The starting design is a nanobody (VHH) directed at a microcin J25-processing protein McjB C-terminal domain-containing protein from Brevibacterium. How it sits on that target is uncertain, because the modelling does not settle on a reliable placement. All structures and changes in binding described here come from computation, and none was measured at the bench.

Target sequence: MVVPRPSFNGGIIRRVRTLVTIGSAKLLATRRPATIEKILRRVAVRCRPATAESSLSLRRDVEALSVTCAGEGCLPRSIAICLLSAQAGLRWPTWKTGVTLEPFRAHAWVECGDKPIGEPKDFRAGDYLVTIEIGAGRDW

Starting nanobody sequence: QLQLVESGGGLVQAGGSMRLSCAASGSFEKSLNGWHRQAPGKQRELVAAIFDDDTFYDDSVKGRFTISRDNTKNTVYLQMNSLKVEDTAVYYCARFEWYRLKYLYWGQGTQVTVSS

Computed backbone of the complex, before any changes:
């Protein structure tokens, strides 16, 4: 794989905030689904929907600062995007987890306007049974 | 570690019924549970799956098989009605803990033989 990680284009305060939030997302990702869902819904209830542009920018920031989140760490990546979005202005992309049946596989991602954000071109959300879905709690 | 134990298999005449059980040694919420089968000389195939209240069935068993779950007993069931000779296979239960990086657990299998 020769696709490079994005560069981080923020100042020191944004870098530190992003790193702390990635750490928090990684810790939360080790918890039970009920705990993850409860915490994320509590945050999302105060938020309005995020835009696709802002969510993609946050995804790039997370990937720039975490090798795990740039690679196979879809769960902490998706959580970090949501938490950063909430911090940046009480915005929330729809957080989703899902599984496939043949074979049994899992993925976590975010959507804006029913469009997955930053997933590969061949990603098909329709192949997944959505297991958790958390949208913004406030309207636009 | 999670252990899955299938039971309920055996010999049954075509047209008959049988219920398979899959008991788990640990308690988990929000897991994907399924039944797969493997006939002699064939690849293992998904028969039925359950997540929360949603159920899914292979077309060959739809209307004849019913998957269900009892969370208080940590047990998943497969009720098989109107059995056909082609249902003869080893039946495996599976549980997928999707939230902790995709752990997939298999039972040891139980033989179901449908005689004509």
């Amino acid at each position: 794989m020769v696709v490079p990680r994005p560069s981080f284009n923020g100042g020191i305060i944004r870098r530190v905030r992003t790193l702390v939030t990635i750490g928090s997302a990684k810790l939360l990702a080790t918890r039970r689904p009920a705990t993850i869902e409860k915490i994320l819904r509590r945050v999302a209830v105060r938020c309005r929907p995020a835009t696709a542009e802002s969510s993609l920018s946050l995804r790039r920031d997370v990937e720039a600062l975490s090798v795990t989140c740039a690679g196979e760490g879809c769960l902490p990546r998706s959580i970090a995007i949501c938490l950063l979005s909430a911090q940046a202005g009480l915005r929330w992309p729809t957080w989703k987890t899902g599984v496939t049946l043949e074979p049994f596989r899992a993925h976590a991602w975010v959507e804006c306007g029913d469009k997955p954000i930053g997933e590969p071109k061949d990603f098909r959300a329709g192949d997944y049974l959505v297991t958790i879905e958390i949208g913004a709690g406030r309207d636009w | 570690q999670l252990q899955l134990v299938e039971s309920g298999g055996g010999l049954v005449q075509a047209g008959g019924s049988m219920r398979l059980s899959c008991a788990a040694s640990g308690s988990f919420e929000k897991s994907l549970n399924g039944w797969h089968r493997q006939a002699p000389g064939k690849q293992r195939e998904l028969v039925a799956a359950i997540f929360d209240d949603d159920t899914f069935y292979d077309d060959s068993v739809k209307g004849r098989f019913t998957i269900s779950r009892d969370n208080t007993k940590n047990t998943v069931y497969l009720q098989m009605n109107s059995l056909k000779v082609e249902d003869t296979a080893v039946y495996y239960c599976a549980r997928f803990e999707w939230y902790r990086l995709k752990y997939l657990y298999w039972g040891q299998g139980t033989q179901v033989t449908v005689s004509s």

Residues are numbered sequentially along each chain, without an antibody numbering scheme. Every mutation is in the binder, and each variant is built on and compared with the template, meaning the best design up to that point.

G34W puts a tryptophan in place of Gly34 in CDR1, a residue whose contacts cannot be read from the uncertain starting complex. The predicted binding of this variant is weaker than that of the template. It has no reliable placement either, so contacts cannot explain the difference, and the glycine stays.

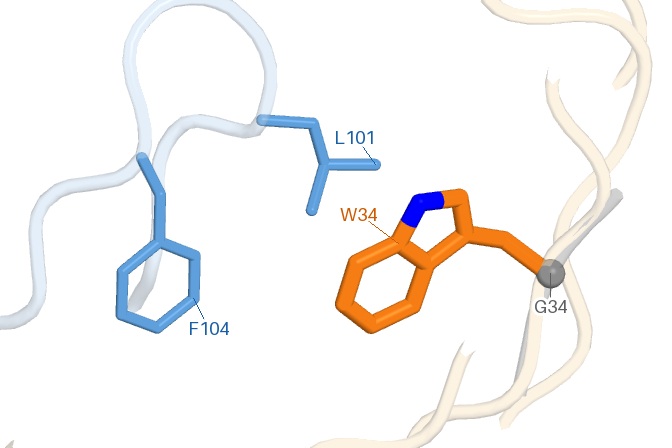
The G34W site, with the old residue in gray, the new side chain in orange and target Leu101 and Phe104 in blue. Each close-up shows one of several predicted models, with close polar atoms joined by dashes; a bond that most other predictions lack is treated as absent in the text.

L101D exchanges the binder's Leu101, in CDR3, for a short, negatively charged aspartate. The leucine likewise has no partners that can be assigned. In the modelled complex, the variant binds far more favorably than the template. The nanobody now takes up a definite position, although Asp101 itself only grazes target Glu72. That marginal contact between two acidic residues does not account for so large a gain. One possibility is that aspartate favors a CDR3 conformation that fits the target. L101D is carried forward.

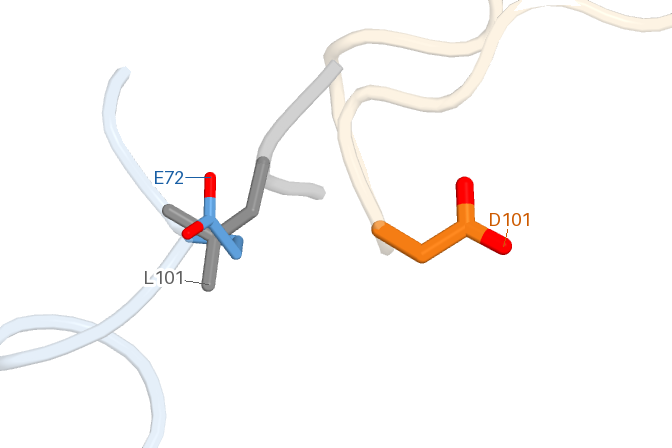
L101D in the binder, shown with target Glu72.

L32I moves the branch point of the side chain at Leu32 in CDR1, which rests against target Val99, Leu101, Phe104 and Arg105. The computed result is a regression from the template. Ile32 keeps the three hydrophobic partners but loses Arg105. In CDR3, binder Ala94 parts from target Phe104, binder Phe96 leaves target Ala106, and binder Trp98 trades target His107 for Val99. Branching next to the backbone probably disturbs how the two loops sit together, even with no change in side-chain volume. Leu32 is kept.

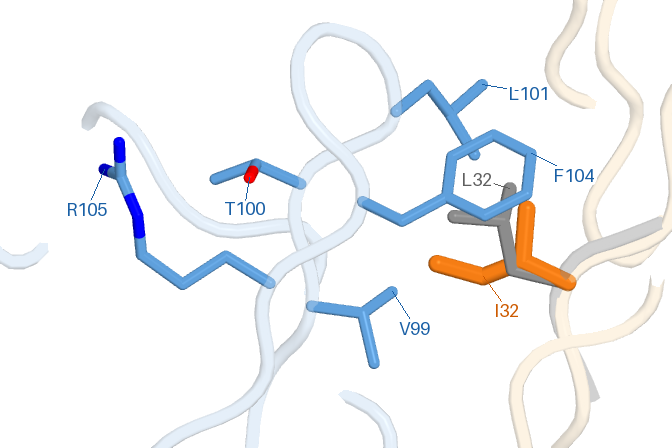
L32I, shown with target Val99, Thr100, Leu101, Phe104 and Arg105.

L32Y replaces the same leucine with an aromatic ring bearing a hydroxyl, facing the patch formed by target Val99, Leu101, Phe104 and Arg105. The mutation seems to diminish predicted affinity sharply. The binder can no longer be placed with confidence, so Tyr32 has no contacts to report. Taken with the isoleucine result, this suggests a space that is sensitive to both shape and size. The template is unchanged.

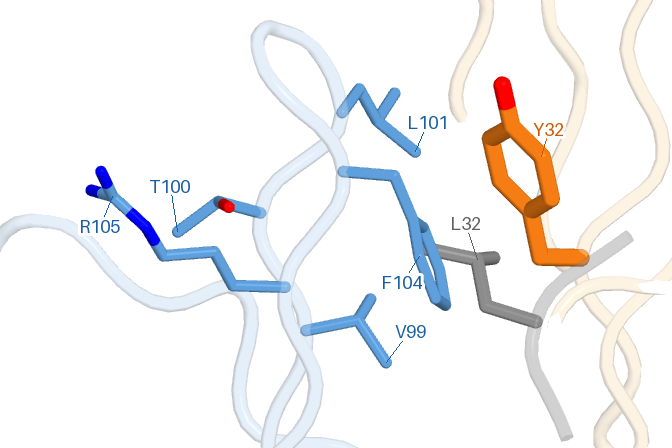
L32Y, with target Val99, Leu101, Phe104 and Arg105 among the residues drawn.

N33Y enlarges the next CDR1 residue, Asn33, which only brushes target Phe104. It leaves the nanobody a much weaker binder in the prediction, and the complex loses its defined arrangement. The asparagine's faint contact is too little to explain this. It may instead support the shape of the loop, or occupy a space too small for a ring. Asn33 is retained.

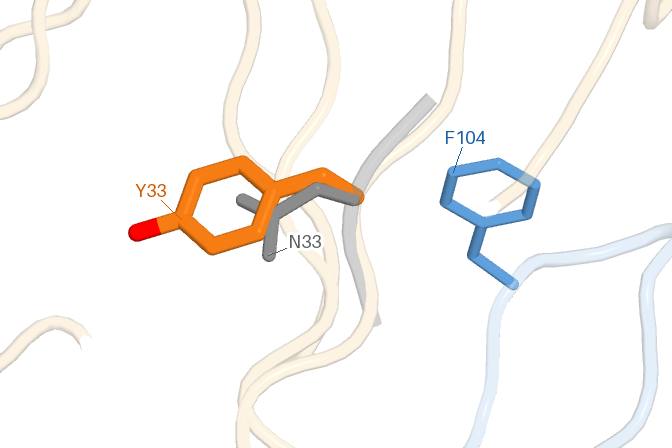
N33Y, shown with target Phe104.

F96Y adds a hydroxyl to Phe96 in CDR3, whose ring lies along target Phe104, Arg105 and Ala106. Of the two designs, the better predicted binder by a wide margin is the template. No dependable placement emerges for the variant. A likely reading is that the tip of the ring is enclosed, where a hydroxyl would need extra room and a hydrogen-bond partner to repay the loss of water. Phe96 stays.

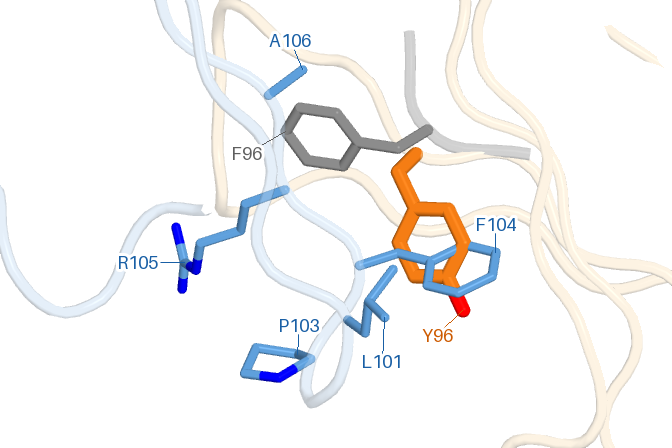
F96Y, shown with target Leu101, Pro103, Phe104, Arg105 and Ala106.

K30F swaps the flexible, charged Lys30 of CDR1, which touches only Pro33 on the target, for phenylalanine. This variant's computed binding is stronger than the template's. Phe30 keeps target Pro33 and also reaches Ile36, Leu75 and Thr97, while the neighboring binder Glu29 gains a salt bridge with target Arg32. There are costs, as binder Phe51 loses target Val99 and binder Trp98 loses target His107 and Ala108. The net gain plausibly comes from covering a largely nonpolar patch that suits a ring better than a charged amine. K30F joins L101D in the template.

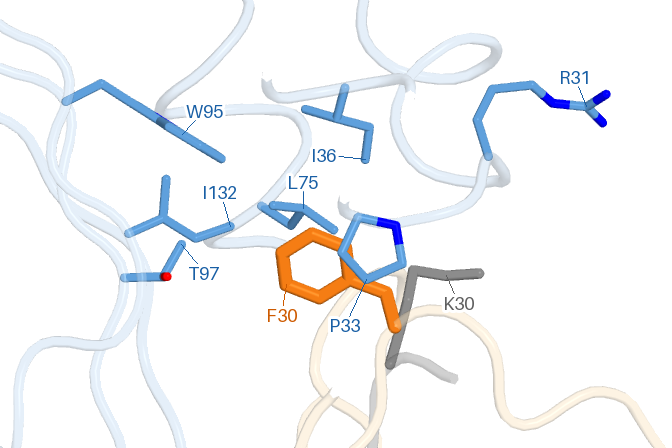
K30F, with target Pro33, Ile36, Leu75, Thr97 and Ile132 among the residues drawn.

Y99W places a larger aromatic group at Tyr99 in CDR3, which skims target Ala29, Thr30, Gly73, Leu75 and Pro76. Modelled with the target, the variant binds less favorably than the template. Trp99 does settle more firmly, against target Lys26, Ala29, Thr30 and Pro76, but binder Glu29 loses its packing against target Arg32. The indole may gain its own contacts at the expense of the fit nearby, so closer packing at one residue is a poor guide to the whole interface. Tyr99 is kept.

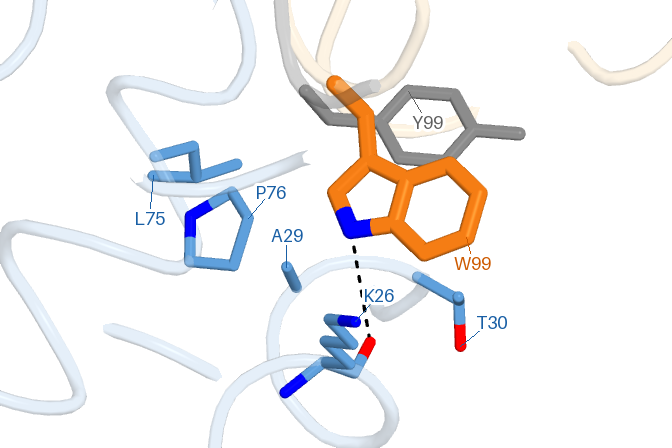
Y99W, shown with target Lys26, Ala29, Thr30, Leu75 and Pro76.

A94M lengthens Ala94, at the base of CDR3, whose methyl group meets target Phe104. The prediction is a large step back from the template, with no trustworthy position for the binder. The small alanine probably leaves room for the target's ring, and methionine, flexible as it is, would compete for that room. The mutation is dropped.

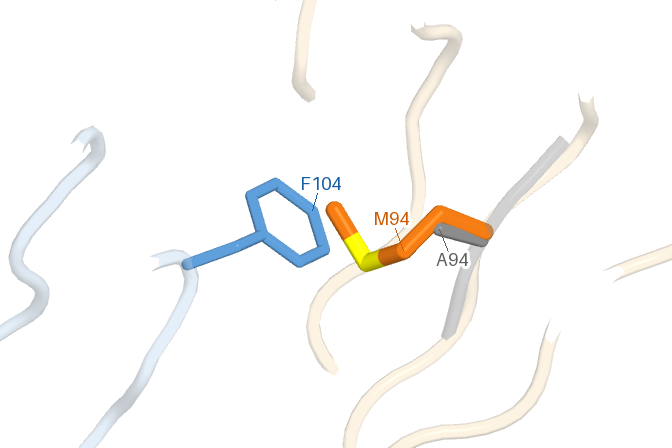
A94M, shown with target Phe104.

L104W introduces tryptophan at the binder's Leu104, a CDR3 residue that also leans on target Phe104. In the model, this appears to reduce affinity greatly. Trp104 makes a hydrogen bond to the backbone of target Phe104 and lies against Arg105, but the leucine's packing on Phe104 is gone. Target His107 gains a contact with binder Trp98 and loses its hydrogen bond from binder Lys102. The new interactions seem to be poor compensation for that bond and for the lost nonpolar cover on the phenylalanine. Leu104 remains.

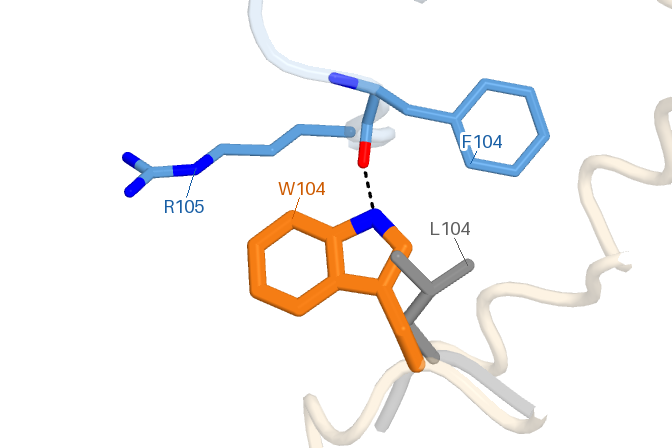
L104W in the binder, shown with target Phe104 and Arg105.

G34V gives a small branched side chain to Gly34, which in the current template lies just within reach of target Phe104. The mutation is expected to leave the nanobody a far weaker binder. Its position on the target becomes uncertain, so no new contacts can be assigned. Valine here and tryptophan in the starting design both do worse than glycine, which suggests that the absence of a side chain is useful, perhaps as clearance for the target's ring. Gly34 is kept.

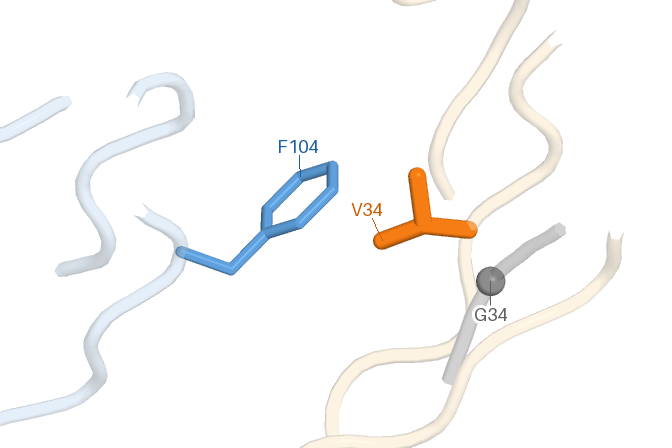
G34V, shown with target Phe104.

F56L substitutes a smaller aliphatic side chain for Phe56 in CDR2, which covers target Val99, Leu101 and Leu129. Between template and variant, the calculation strongly prefers the template. The variant finds no well-defined way to sit on the target. Hydrophobic character alone is apparently not enough here, and the broad, flat ring may be needed to span these aliphatic side chains. Phe56 is retained.

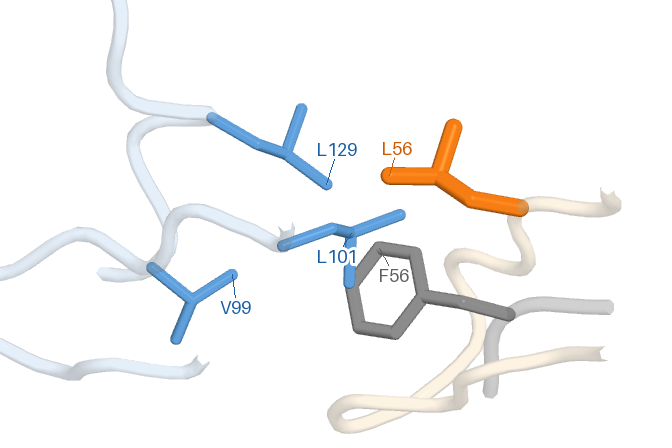
F56L, shown with target Val99, Leu101 and Leu129.

A94I sets a branched side chain where the methyl of binder Ala94 touches target Phe104. Binding for this variant is predicted to be far weaker than for the template, and the arrangement of the complex is unresolved. Flexible methionine and stiffer isoleucine fare alike, which points to added volume as the likely problem. Alanine stays.

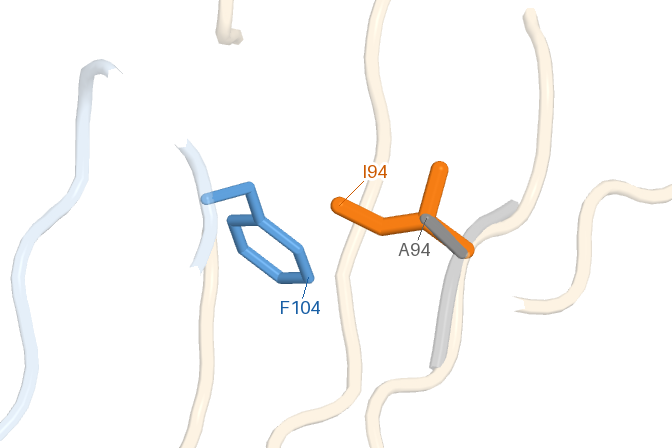
A94I, shown with target Phe104.

L32W brings the largest aromatic side chain to Leu32, which in this template contacts target Val99 and Phe104. In the computed complex, the variant binds much less favorably than the template. It cannot be positioned reliably, so the explanation rests on the pattern at this site. An isomer of leucine is worse and both aromatic residues are far worse, as would be expected of a snug space matched to leucine. The template keeps Leu32.

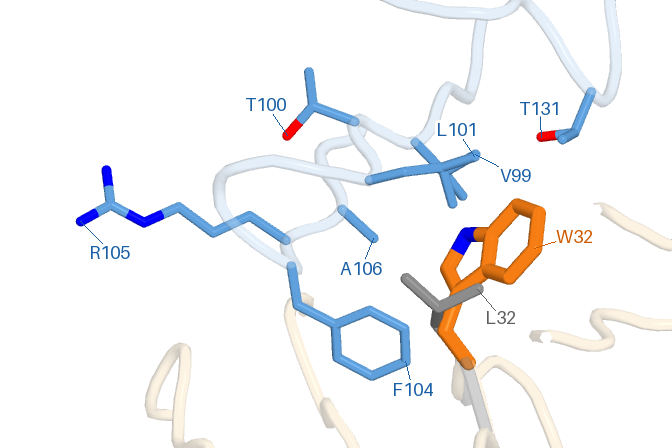
L32W, with target Val99, Leu101, Phe104, Arg105, Ala106 and Thr131 among the residues drawn.

W98L reduces Trp98 in CDR3, which sits against target Cys74 and Ala106, to a leucine. The modelled result is a large improvement on the template. Leu98 holds both of those partners and adds target Leu75, His107 and Ala108. In CDR2, binder Phe51 gains contacts with target Thr97, Val99 and Ala106, although binder Lys102 gives up its hydrogen bond to target His107. The smaller side chain probably fits this recess better than the indole does, letting the neighboring binder surface close onto the target. W98L is carried forward.

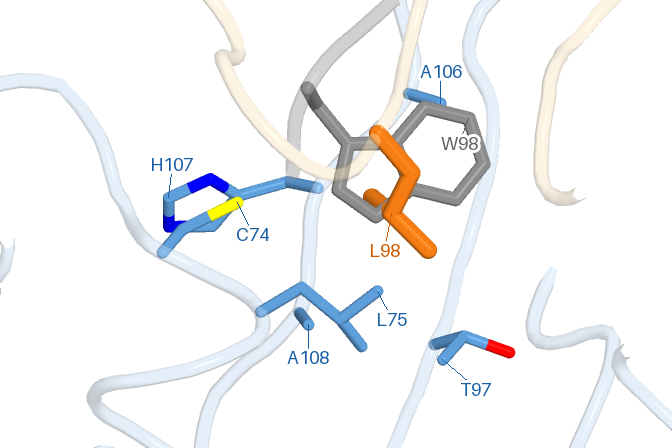
W98L, shown with target Cys74, Leu75, Thr97, Ala106, His107 and Ala108.

The best design overall is K30F/W98L/L101D. It is predicted to bind far better than the starting nanobody, and its interface is modelled with confidence.

Final sequence: QLQLVESGGGLVQAGGSMRLSCAASGSFEFSLNGWHRQAPGKQRELVAAIFDDDTFYDDSVKGRFTISRDNTKNTVYLQMNSLKVEDTAVYYCARFELYRDKYLYWGQGTQVTVSS

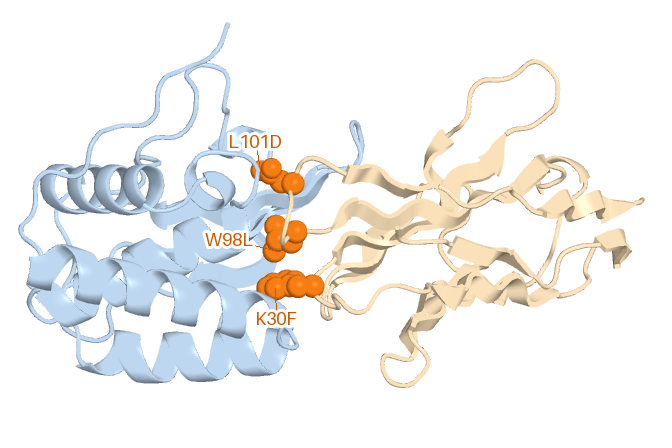
The whole final complex, with the target in pale blue, the binder in pale orange and the side chains of K30F/W98L/L101D as orange spheres.

The predictions favor a binder that encloses target Phe104 in a close-fitting, mostly nonpolar socket. In the final design, the binder lines it with Leu32, Ala49, Ala94, Phe96 and Leu104, together with framework residues His36 and Leu46. The preferred side chains are leucine at 32 and 104, phenylalanine at 96, alanine at 94 and, nearby, glycine at 34 and asparagine at 33. Positions 36, 46 and 49 are untested, so their role is inferred from contacts alone.

Around that socket, the models favor hydrophobic side chains sized to each patch. Binder Phe56 spans target Val99, Leu101 and Leu129, with binder Phe51 alongside on target Thr97, Val99, Ala106 and Thr131. Phenylalanine at binder position 30 covers target Pro33, Ile36, Leu75, Thr97 and Ile132, whereas position 98 does better with a compact leucine between target Cys74 and Leu75 and the strand from Ala106 to Ala108.

Polar contacts complete the predicted interface. Aspartate is much preferred to leucine at binder position 101, where in the final design it hydrogen-bonds to target His107 and pairs backbone to backbone with target Glu72. Binder Arg100, Lys102 and Tyr103 also gather around that glutamate, and binder Glu29 forms a salt bridge with target Arg32. The predictions argue against adding bulk or a hydroxyl around target Phe104, moving the branch point at binder position 32, trading the ring at 56 for leucine, and placing tryptophan at 98 or 99.